# Substitutions in an antibody Fv modelled against a Clostridium DUF3795 protein

The target was a DUF3795 domain-containing protein from Clostridium, possibly a single domain of it: MGVAFKDVNFNELVNKLAPCCLEDEVCSTCTKEKCLIGYGKECIKGCLKNKVTYVENGYGNIPITDTKLYDKDYVITAIADILKRCKSCQENHYDNCIINVLRNCYEISLFGEGQEYQGSTFMYLNGLKSINEEMADKIFAKYSEK

The starting Fv, with heavy (H:) and light (L:) chains each numbered sequentially, was: VH: QVQLQQSGAELVKPGASVKLSCKASGYVSESEKVYWVKQRPGQGLEWIGEILPETGDTNFNEKFKSKATLTVDKSSSTAYMQLSSLTSEDSAVYYCTRRAAMEYWGQGTLVTVSA VL: DIQMTQSPASLSVSVGETVTITCRASENIGNDLAWYQQKQGKSPQLLVYAANLLEDGVPSRFSGSGSGTQYSLKINSLQSEDFGSYYCQHYSTYSTTFGGGTKLEIK

Folding the sequences together gives this model.
């Protein structure tokens, strides 16, 4: 069962995603469809304009070849926010949910690949520690902030 | 990215029917509804109804329930609206749009009902 | 049916002024509100969706606000290209309705 539209805080998703954008000064010829953050923005806009929480082929269309260096602190904050805000997705993650699509975009920007999330923040962070302990610790620190 | 091309202007007699078309180009999702909007000269916008291409399901403004019929040809990405029993009240520009917050608008089709 | 009451019906203002247009819904519509601009002889264009999010390419002098049943479109420092008609729209899963419109004319 998917997450109901009213249960997704799209304003917070946008507020955490927007700072991650590298702006025109770095991306003067960048198309949003080829940019991890730009793709995330387009997915959110589509969800809001259609009142849905699913992105058609959302996981499959992630621009995994984007190698740009994003600001790690903003991306860490965005992942931490996802972990805090949507507890209903912890056990029912699916590839095309907007929450999962965005989390994967952030993970690819930090780690080069998507990460497994099975509904437990503890297990997720333990998995990340095996890949990059510093990054996992920073995400946990942000997750623990009030 | 999506463009909506509507059929040309119609001059018709009272009592007749007319069928307007709206062809989508670019990326087209069958899970996104097509909406139809009426605008009489010098007047505001009025929602007629909507159709979901995936299922053919329709929903109408009560005012237009007996006036308009909505269909879709998925193979050509073309939506249709038929207006029946035309009167001078039906003289208007008719728009097709897509998405619930109507991001994409056709150019409009002028229908003039004249004896 | 949800009714949308838009005001004012018309405004006569000068370039450089700030304008606020309002819509009231007959029941709570949350963030399901959009604003459109229509220039004479043209199709409407989306300005704002989800009550306060600007469509790409819309100048930052436009802003949407409100929630529940009360919504506003604000235009700061009007430009000559901003004159035309403005409409609010609620959009729900089962129906949609436009406000009556606001005609913005040069003074």
């Amino acid at each position: 069962m998917g997450v109901a539209f009213k249960d997704v805080n799209f304003n917070e998703l946008v507020n955490k995603l927007a700072p991650c954008c590298l702006e025109d000064e770095v991306c003067s010829t960048c198309t949003k469809e080829k940019c991890l953050i730009g793709y995330g923005k387009e997915c959110i806009k589509g969800c809001l304009k259609n009142k849905v929480t699913y992105v058609e082929n959302g996981y499959g269309n992630i621009p995994i070849t984007d190698t740009k260096l994003y600001d790690k602190d903003y991306v860490i904050t965005a992942i931490a926010d996802i972990l805090k805000r949507c507890k209903s997705c912890q056990e029912n993650h699916y590839d095309n949910c907007i929450i999962n699509v965005l989390r994967n975009c952030y993970e690819i920007s930090l780690f080069g690949e998507g990460q497994e999330y099975q509904g437990s923040t503890f297990m997720y962070l333990n998995g990340l520690k095996s890949i990059n302990e510093e990054m996992a610790d920073k995400i946990f620190a942000k997750y623990s902030e009030k | 990215q999506v463009q909506l091309q509507q059929s040309g202007a119609e001059l018709v007699k009272p009592g007749a029917s007319v069928k307007l078309s709206c062809k989508a180009s670019g990326y087209v999702s069958e899970s996104e509804k097509v909406y139809w909007v009426k605008q009489r000269p010098g007047q505001g916008l009025e929602w007629i109804g909507e159709i979901l291409p995936e299922t053919g399901d329709t929903n109408f403004n009560e005012k237009f329930k007996s006036k308009a019929t909505l269909t879709v040809d998925k193979s050509s990405s073309t939506a249709y609206m038929q207006l029946s029993s035309l009167t001078s009240e039906d003289s208007a520009v008719y728009y097709c749009t897509r998405r619930a917050a109507m991001e994409y608008w056709g150019q409009g089709t002028l229908v003039t009902v004249s004896a | 049916d949800i009714q949308m009451t838009q005001s004012p019906a018309s405004l006569s203002v000068s370039v450089g002024e700030t304008v606020t247009i309002t819509c009231r819904a007959s029941e709570n519509i949350g963030n399901d509100l959009a604003w459109y601009q229509q220039k004479q002889g043209k199709s409407p264009q989306l300005l704002v969706y989800a009550a306060n999010l600007l469509e790409d390419g819309v100048p930052s002098r436009f802003s949407g606000s409100g929630s529940g049943t009360q919504y506003s479109l604000k235009i700061n420092s009007l430009q000559s290209e901003d004159f035309g008609s403005y409409y609010c729209q609620h959009y729900s899963t089962y129906s949609t309705t436009f406000g009556g419109g606001t005609k913005l004319e040069i003074k």

Nothing was measured in the laboratory: all structures and effects on binding are a model's predictions.

## H:R99N/L:Y49Q

Adding H:R99N/L:Y49Q to the starting Fv, the first template, was predicted to make binding far weaker. H:R99, in CDR-H3, had packed against target K49 and N50, despite sharing the lysine's positive charge. The framework residue L:Y49 had rested on target L48 and K49.

The new design could not be placed reliably on the target. Both replacements were smaller and polar, so lost packing may have outweighed any relief of repulsion, but their effects could not be separated. The template was kept.

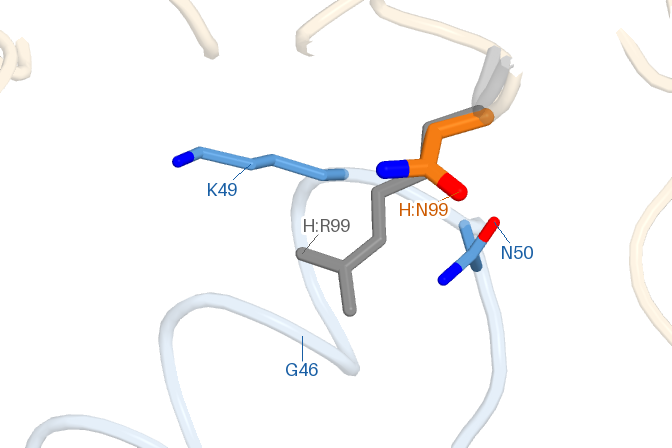
H:R99N laid onto the template's pose near target G46, K49 and N50, with the old side chain gray, the new one orange and target residues blue. Here and below, any dashes link polar atoms that lie close in one sampled model; the description keeps to bonds found in a majority of the models.

## L:Y49W

Introduced into the binder, L:Y49W gave a predicted affinity that was severely compromised. The tyrosine's packing on target L48 and K49 gave way to a complex with no dependable pose. Tryptophan is also aromatic, but its fused rings may have been too bulky for this spot. The substitution was dropped.

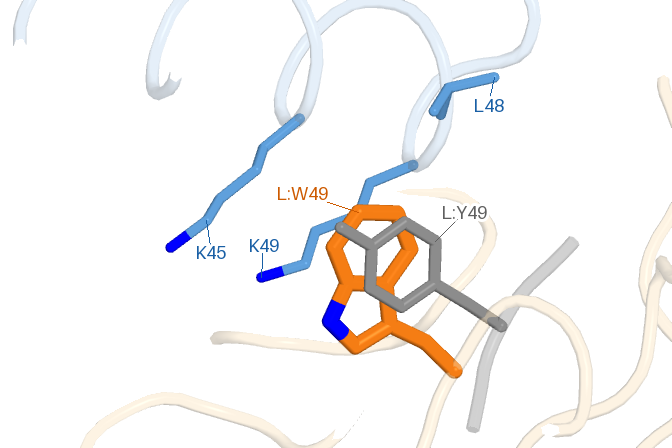
L:Y49W beside target K45, L48 and K49.

## H:R99I/L:S92D

H:R99I/L:S92D yielded a binder expected to grip the target more firmly than the template did. Isoleucine preserved the packing on target K49 and N50 without setting a positive charge beside the lysine. In CDR-L3, L:S92 had only grazed target K51, whereas aspartate formed a salt bridge with it. Backbone hydrogen bonds also appeared, from the H:A100 main chain to target N50 and from L:Y91 to the main chain of target L48.

Both substitutions made sense against a lysine-rich surface, though neither was tested alone. This design became the template.

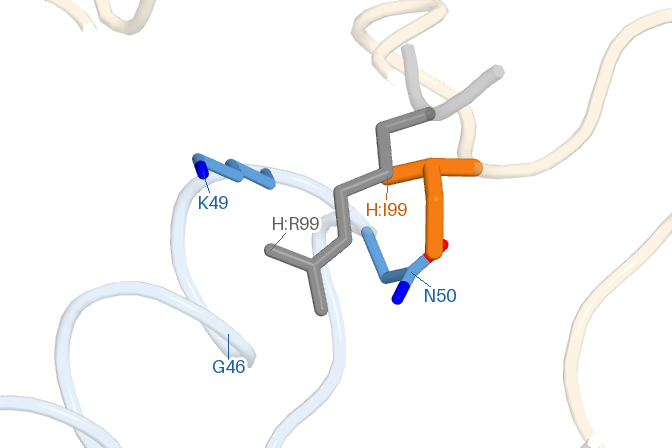
H:R99I beside target G46, K49 and N50.

## L:S95T

When L:S95T was made, the modelled binder held the target about equally well. Neither serine nor threonine at this CDR-L3 position made lasting contact with the target, so the extra methyl group presumably had nothing to engage. It was not carried forward.

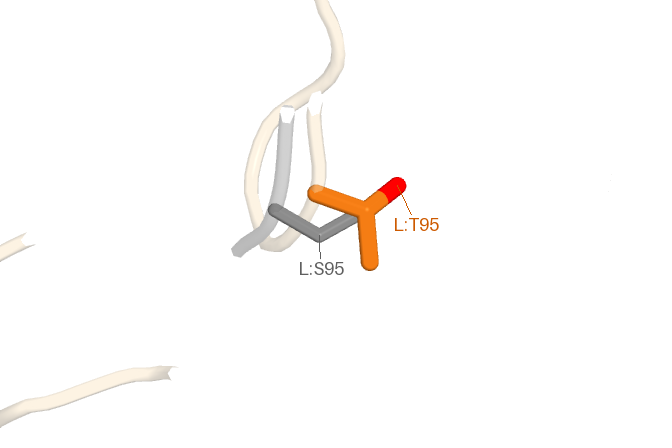
L:S95T, with no target residue near enough to be drawn.

## L:Y49Q/L:E55Q/L:Y91E

For L:Y49Q/L:E55Q/L:Y91E, the computed consequence for complex formation was a large loss. In the template, L:Y49 packed on target K45, L48 and K49, L:E55 in CDR-L2 formed a salt bridge with target K49, and L:Y91 hydrogen-bonded to the backbone of target L48.

No trustworthy pose emerged. The design had shed two aromatic rings and a charge partner around the same stretch of target helix, and any of these changes could have contributed. The template stood.

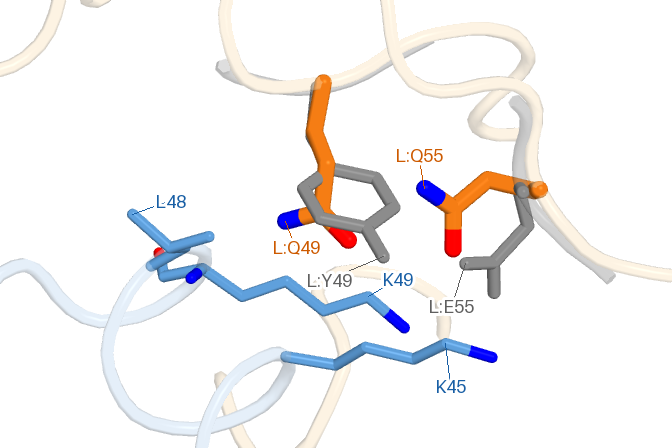
L:Y49Q and L:E55Q laid onto the template's pose near target K45, L48 and K49.

## H:E103W

Adding H:E103W to the binder was expected to weaken binding greatly. This CDR-H3 glutamate had both packed against target K49 and formed a salt bridge with it. With tryptophan, the model found no convincing arrangement of the complex.

Because the substitution came alone, it showed that the position mattered, although lost charge and added bulk were both plausible causes. Glutamate was retained.

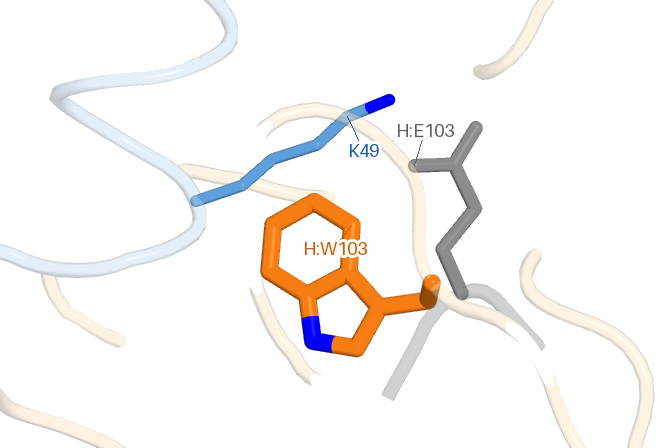
H:E103W laid onto the template's pose near target K49.

## L:Y49W with H:I99 and L:D92 in place

Introduced into this template, L:Y49W gave a computed affinity that was sharply reduced. Tryptophan packed on target K45, L48 and K49, as tyrosine had, but the binder shifted. The hydrogen bond from H:E32 to target N50 disappeared, along with the packing of H:A101 on target K49 and of L:D32 on target K51.

The larger ring apparently kept its own contacts at the expense of those elsewhere, so the fit of one side chain was a poor guide to the whole interface. The template was unchanged.

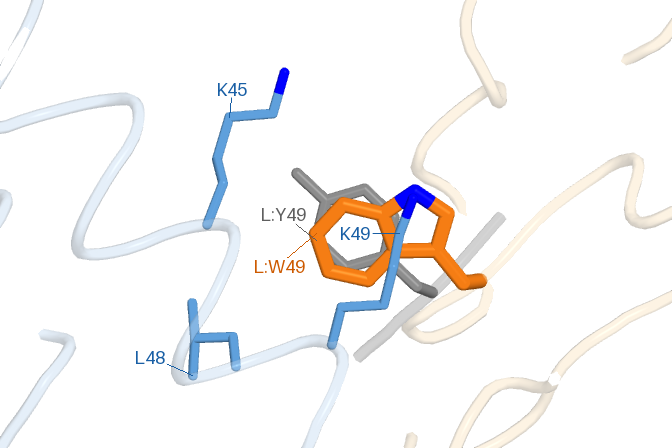
L:Y49W among target K45, L48 and K49.

## H:Y27L/H:E32S/L:Y49Q

H:Y27L/H:E32S/L:Y49Q yielded a binder predicted to hold the target much less firmly than the template. In CDR-H1, H:Y27 had been only brushing target E56, while H:E32 had hydrogen-bonded to target N50. L:Y49 had covered target K45, L48 and K49.

The resulting pose was too uncertain to interpret. Every design containing L:Y49Q had fared badly, which cast suspicion on the loss of the ring, but other substitutions had always accompanied it. All three were discarded.

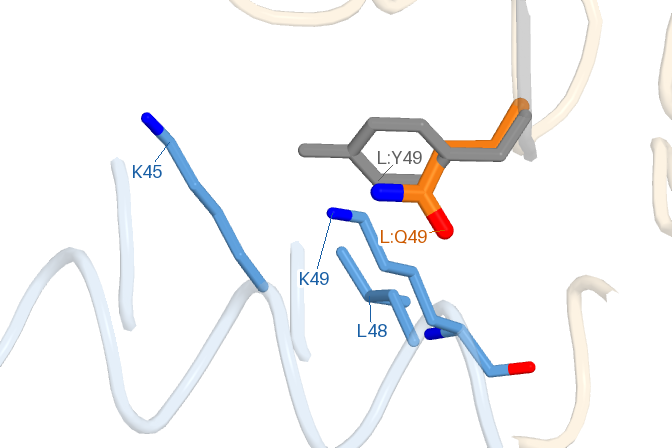
L:Y49Q laid onto the template's pose near target K45, L48 and K49.

## H:S29Y/L:Y49M/L:Y91N

With H:S29Y/L:Y49M/L:Y91N, the binder was predicted to bind far worse. H:S29 in CDR-H1 had hydrogen-bonded to target E56, L:Y49 had packed along the target helix, and L:Y91 had hydrogen-bonded to the backbone of target L48.

The design did not settle into a credible pose. Methionine is hydrophobic but lacks a flat ring, asparagine has less reach than tyrosine, and tyrosine needs much more room than serine. Which mattered most remained unknown, and the template was kept.

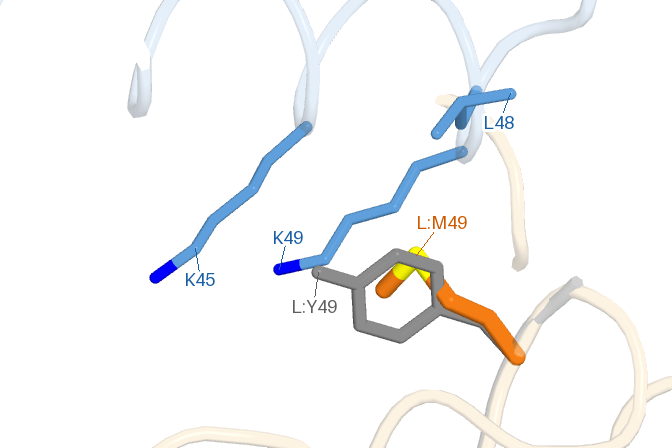
L:Y49M laid onto the template's pose near target K45, L48 and K49.

## H:S29T/L:D92E

The modelled consequence of H:S29T/L:D92E for complex formation was a loss. Threonine packed against target E56 where serine had made a hydrogen bond. The longer glutamate scarcely reached into contact with target K51, where aspartate had made a salt bridge. L:D56 gained a salt bridge with target K32, but H:E32 lost its hydrogen bond to target N50.

Both substitutions preserved their chemical class, yet each gave up a polar interaction, suggesting that side-chain length and shape mattered. Neither was adopted.

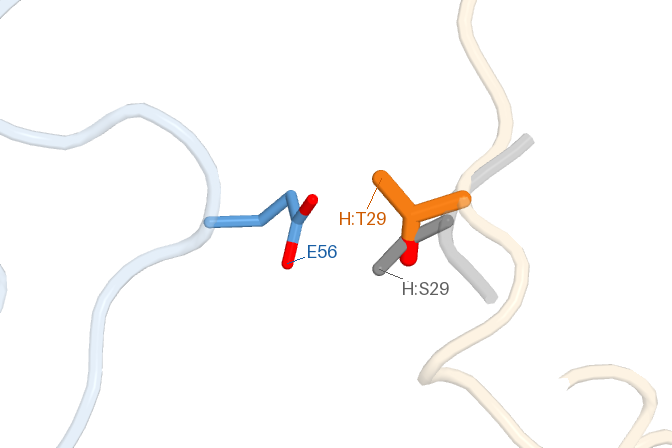
H:S29T beside target E56.

## L:D56P

Adding L:D56P to the binder was predicted to tighten binding. This CDR-L2 aspartate had been in a mixed environment, forming a salt bridge with target K45 while lying close to the like charge of target E42. Proline made no persistent target contact. H:Y27 gained packing on target E56, while the H:E32 hydrogen bond to target N50 and the L:Y49 packing on target L48 were lost.

Relief of repulsion or a stiffer loop may have helped, but the contacts did not clearly explain the gain. This design became the template.

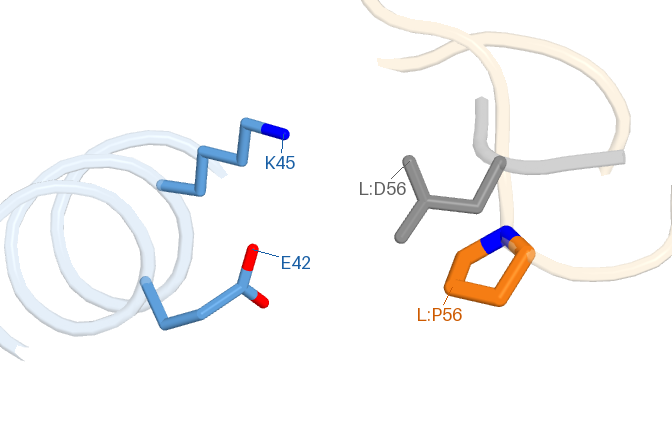
L:D56P near target E42 and K45.

## L:Y49F

Introduced into the binder, L:Y49F left the predicted affinity essentially conserved. Phenylalanine packed on target K45 and K49 just as tyrosine had. The hydroxyl therefore seemed dispensable, with the six-membered ring doing the work against the lysines' hydrocarbon stems. With no clear gain, the template kept tyrosine.

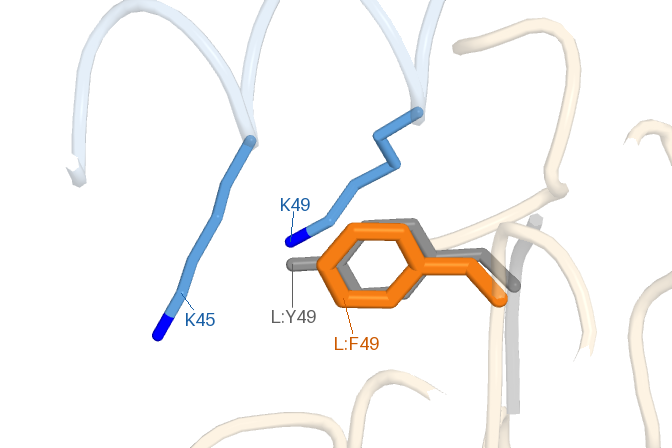
L:Y49F beside target K45 and K49.

## H:E30T/L:D32W/L:P56D

H:E30T/L:D32W/L:P56D yielded a binder that, in the model, gripped the target more firmly than the template. In CDR-L1, L:D32 had packed on target K51 and formed a salt bridge with it. Tryptophan gave up the salt bridge but kept the packing and extended it to target V3, F5, F10 and L48, a hydrophobic patch well suited to a broad ring.

H:30, in CDR-H1, had no stable target contact before or after. L:P56D restored both the salt bridge with target K45 and the proximity to target E42. Elsewhere, H:S31 gained a hydrogen bond to target E56 as H:Y27 lost its hold there. L:Y49 traded packing on target K45 for L48, and L:Y91 gained packing on target K49.

The tryptophan offered the most visible explanation, especially since the opposite change at L:56 had helped earlier, but no design isolated it. All three substitutions entered the template.

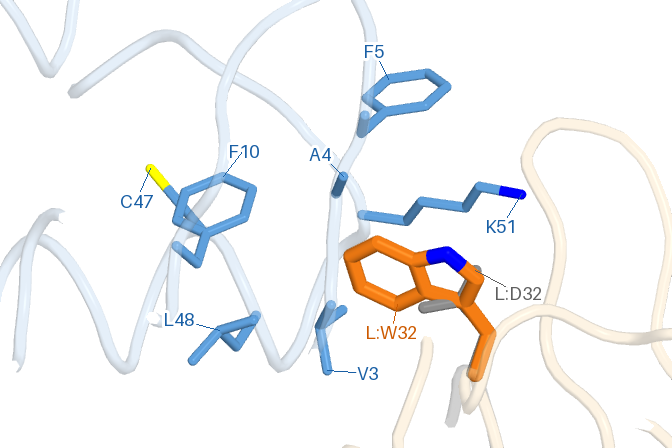
L:D32W among target V3, F5, F10, L48 and K51.

## L:Y49H

When L:Y49H was made, the binder was expected to bind worse. Histidine still packed on target L48 and K49, and the only change elsewhere was that L:D56 no longer lay close to target E42. These contacts did not account for the decline. A smaller, more polar ring may simply have covered the helix less well than tyrosine or phenylalanine. The template stayed.

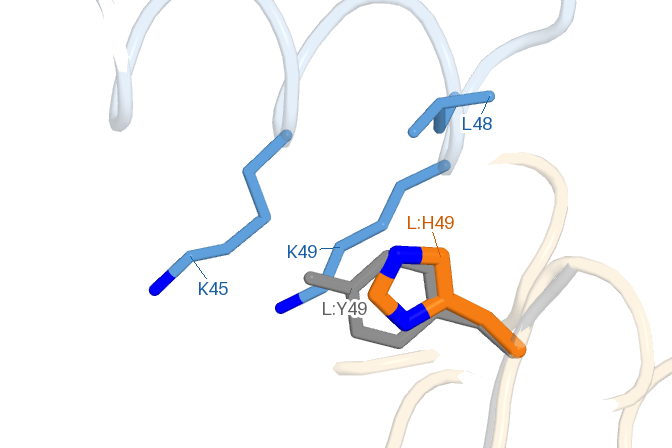
L:Y49H beside target K45, L48 and K49.

## H:A101S/L:Y49N/L:Y91F

For H:A101S/L:Y49N/L:Y91F, the predicted effect on complex formation was a heavy loss. H:A101, in CDR-H3, had packed on target K49 and shared a backbone-to-backbone hydrogen bond with it. L:Y49 had packed on target L48 and K49, while L:Y91 had packed on that lysine and hydrogen-bonded to the backbone of target L48.

No reliable pose remained. Serine added polarity, asparagine removed a ring, and phenylalanine lacked tyrosine's hydrogen-bonding hydroxyl, all around target K49. The cause could not be assigned, and none was retained.

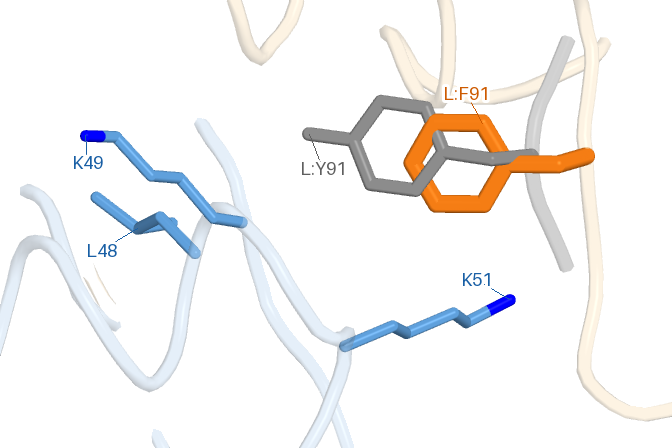
L:Y91F laid onto the template's pose near target L48, K49 and K51.

## The resulting design

The best design overall carried H:E30T/H:R99I/L:D32W/L:S92D, with L:56 back at its original aspartate. Its interface was modelled with confidence, and its predicted binding was far better than that of the starting Fv.

Its sequence was: VH: QVQLQQSGAELVKPGASVKLSCKASGYVSTSEKVYWVKQRPGQGLEWIGEILPETGDTNFNEKFKSKATLTVDKSSSTAYMQLSSLTSEDSAVYYCTRIAAMEYWGQGTLVTVSA VL: DIQMTQSPASLSVSVGETVTITCRASENIGNWLAWYQQKQGKSPQLLVYAANLLEDGVPSRFSGSGSGTQYSLKINSLQSEDFGSYYCQHYDTYSTTFGGGTKLEIK

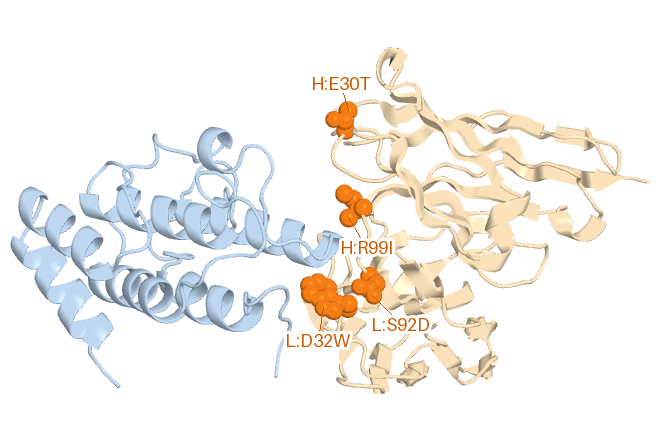
The whole complex, with the target pale blue, the binder pale orange and side chains that differ from the start as orange spheres.

## What the predictions favored

The interface centered on target K49. The predictions favored acidic partners for its charge at H:E103 and L:E55, with H:I99, H:A101, L:Y49 and L:Y91 packed around it. Small alanines at H:100 and H:101 made main-chain hydrogen bonds to target N50 and K49, and L:Y91 hydrogen-bonded to the backbone of target L48. The clearest preference was at L:49, for tyrosine or phenylalanine.

Around this core, the best design placed tryptophan at L:32 on the target's hydrophobic patch, a short acid at L:92 against target K51, and serines at H:29 and H:31 against target E56. Support for these came from contacts and combined substitutions. L:56 accommodated either aspartate or proline.

The predictions argued against tryptophan or histidine at L:49, tryptophan at H:103, and the H:S29T/L:D92E pair. Less directly, they disfavored a positive charge beside target K49 and non-aromatic residues at L:49, which appeared only in designs that lost a reliable pose.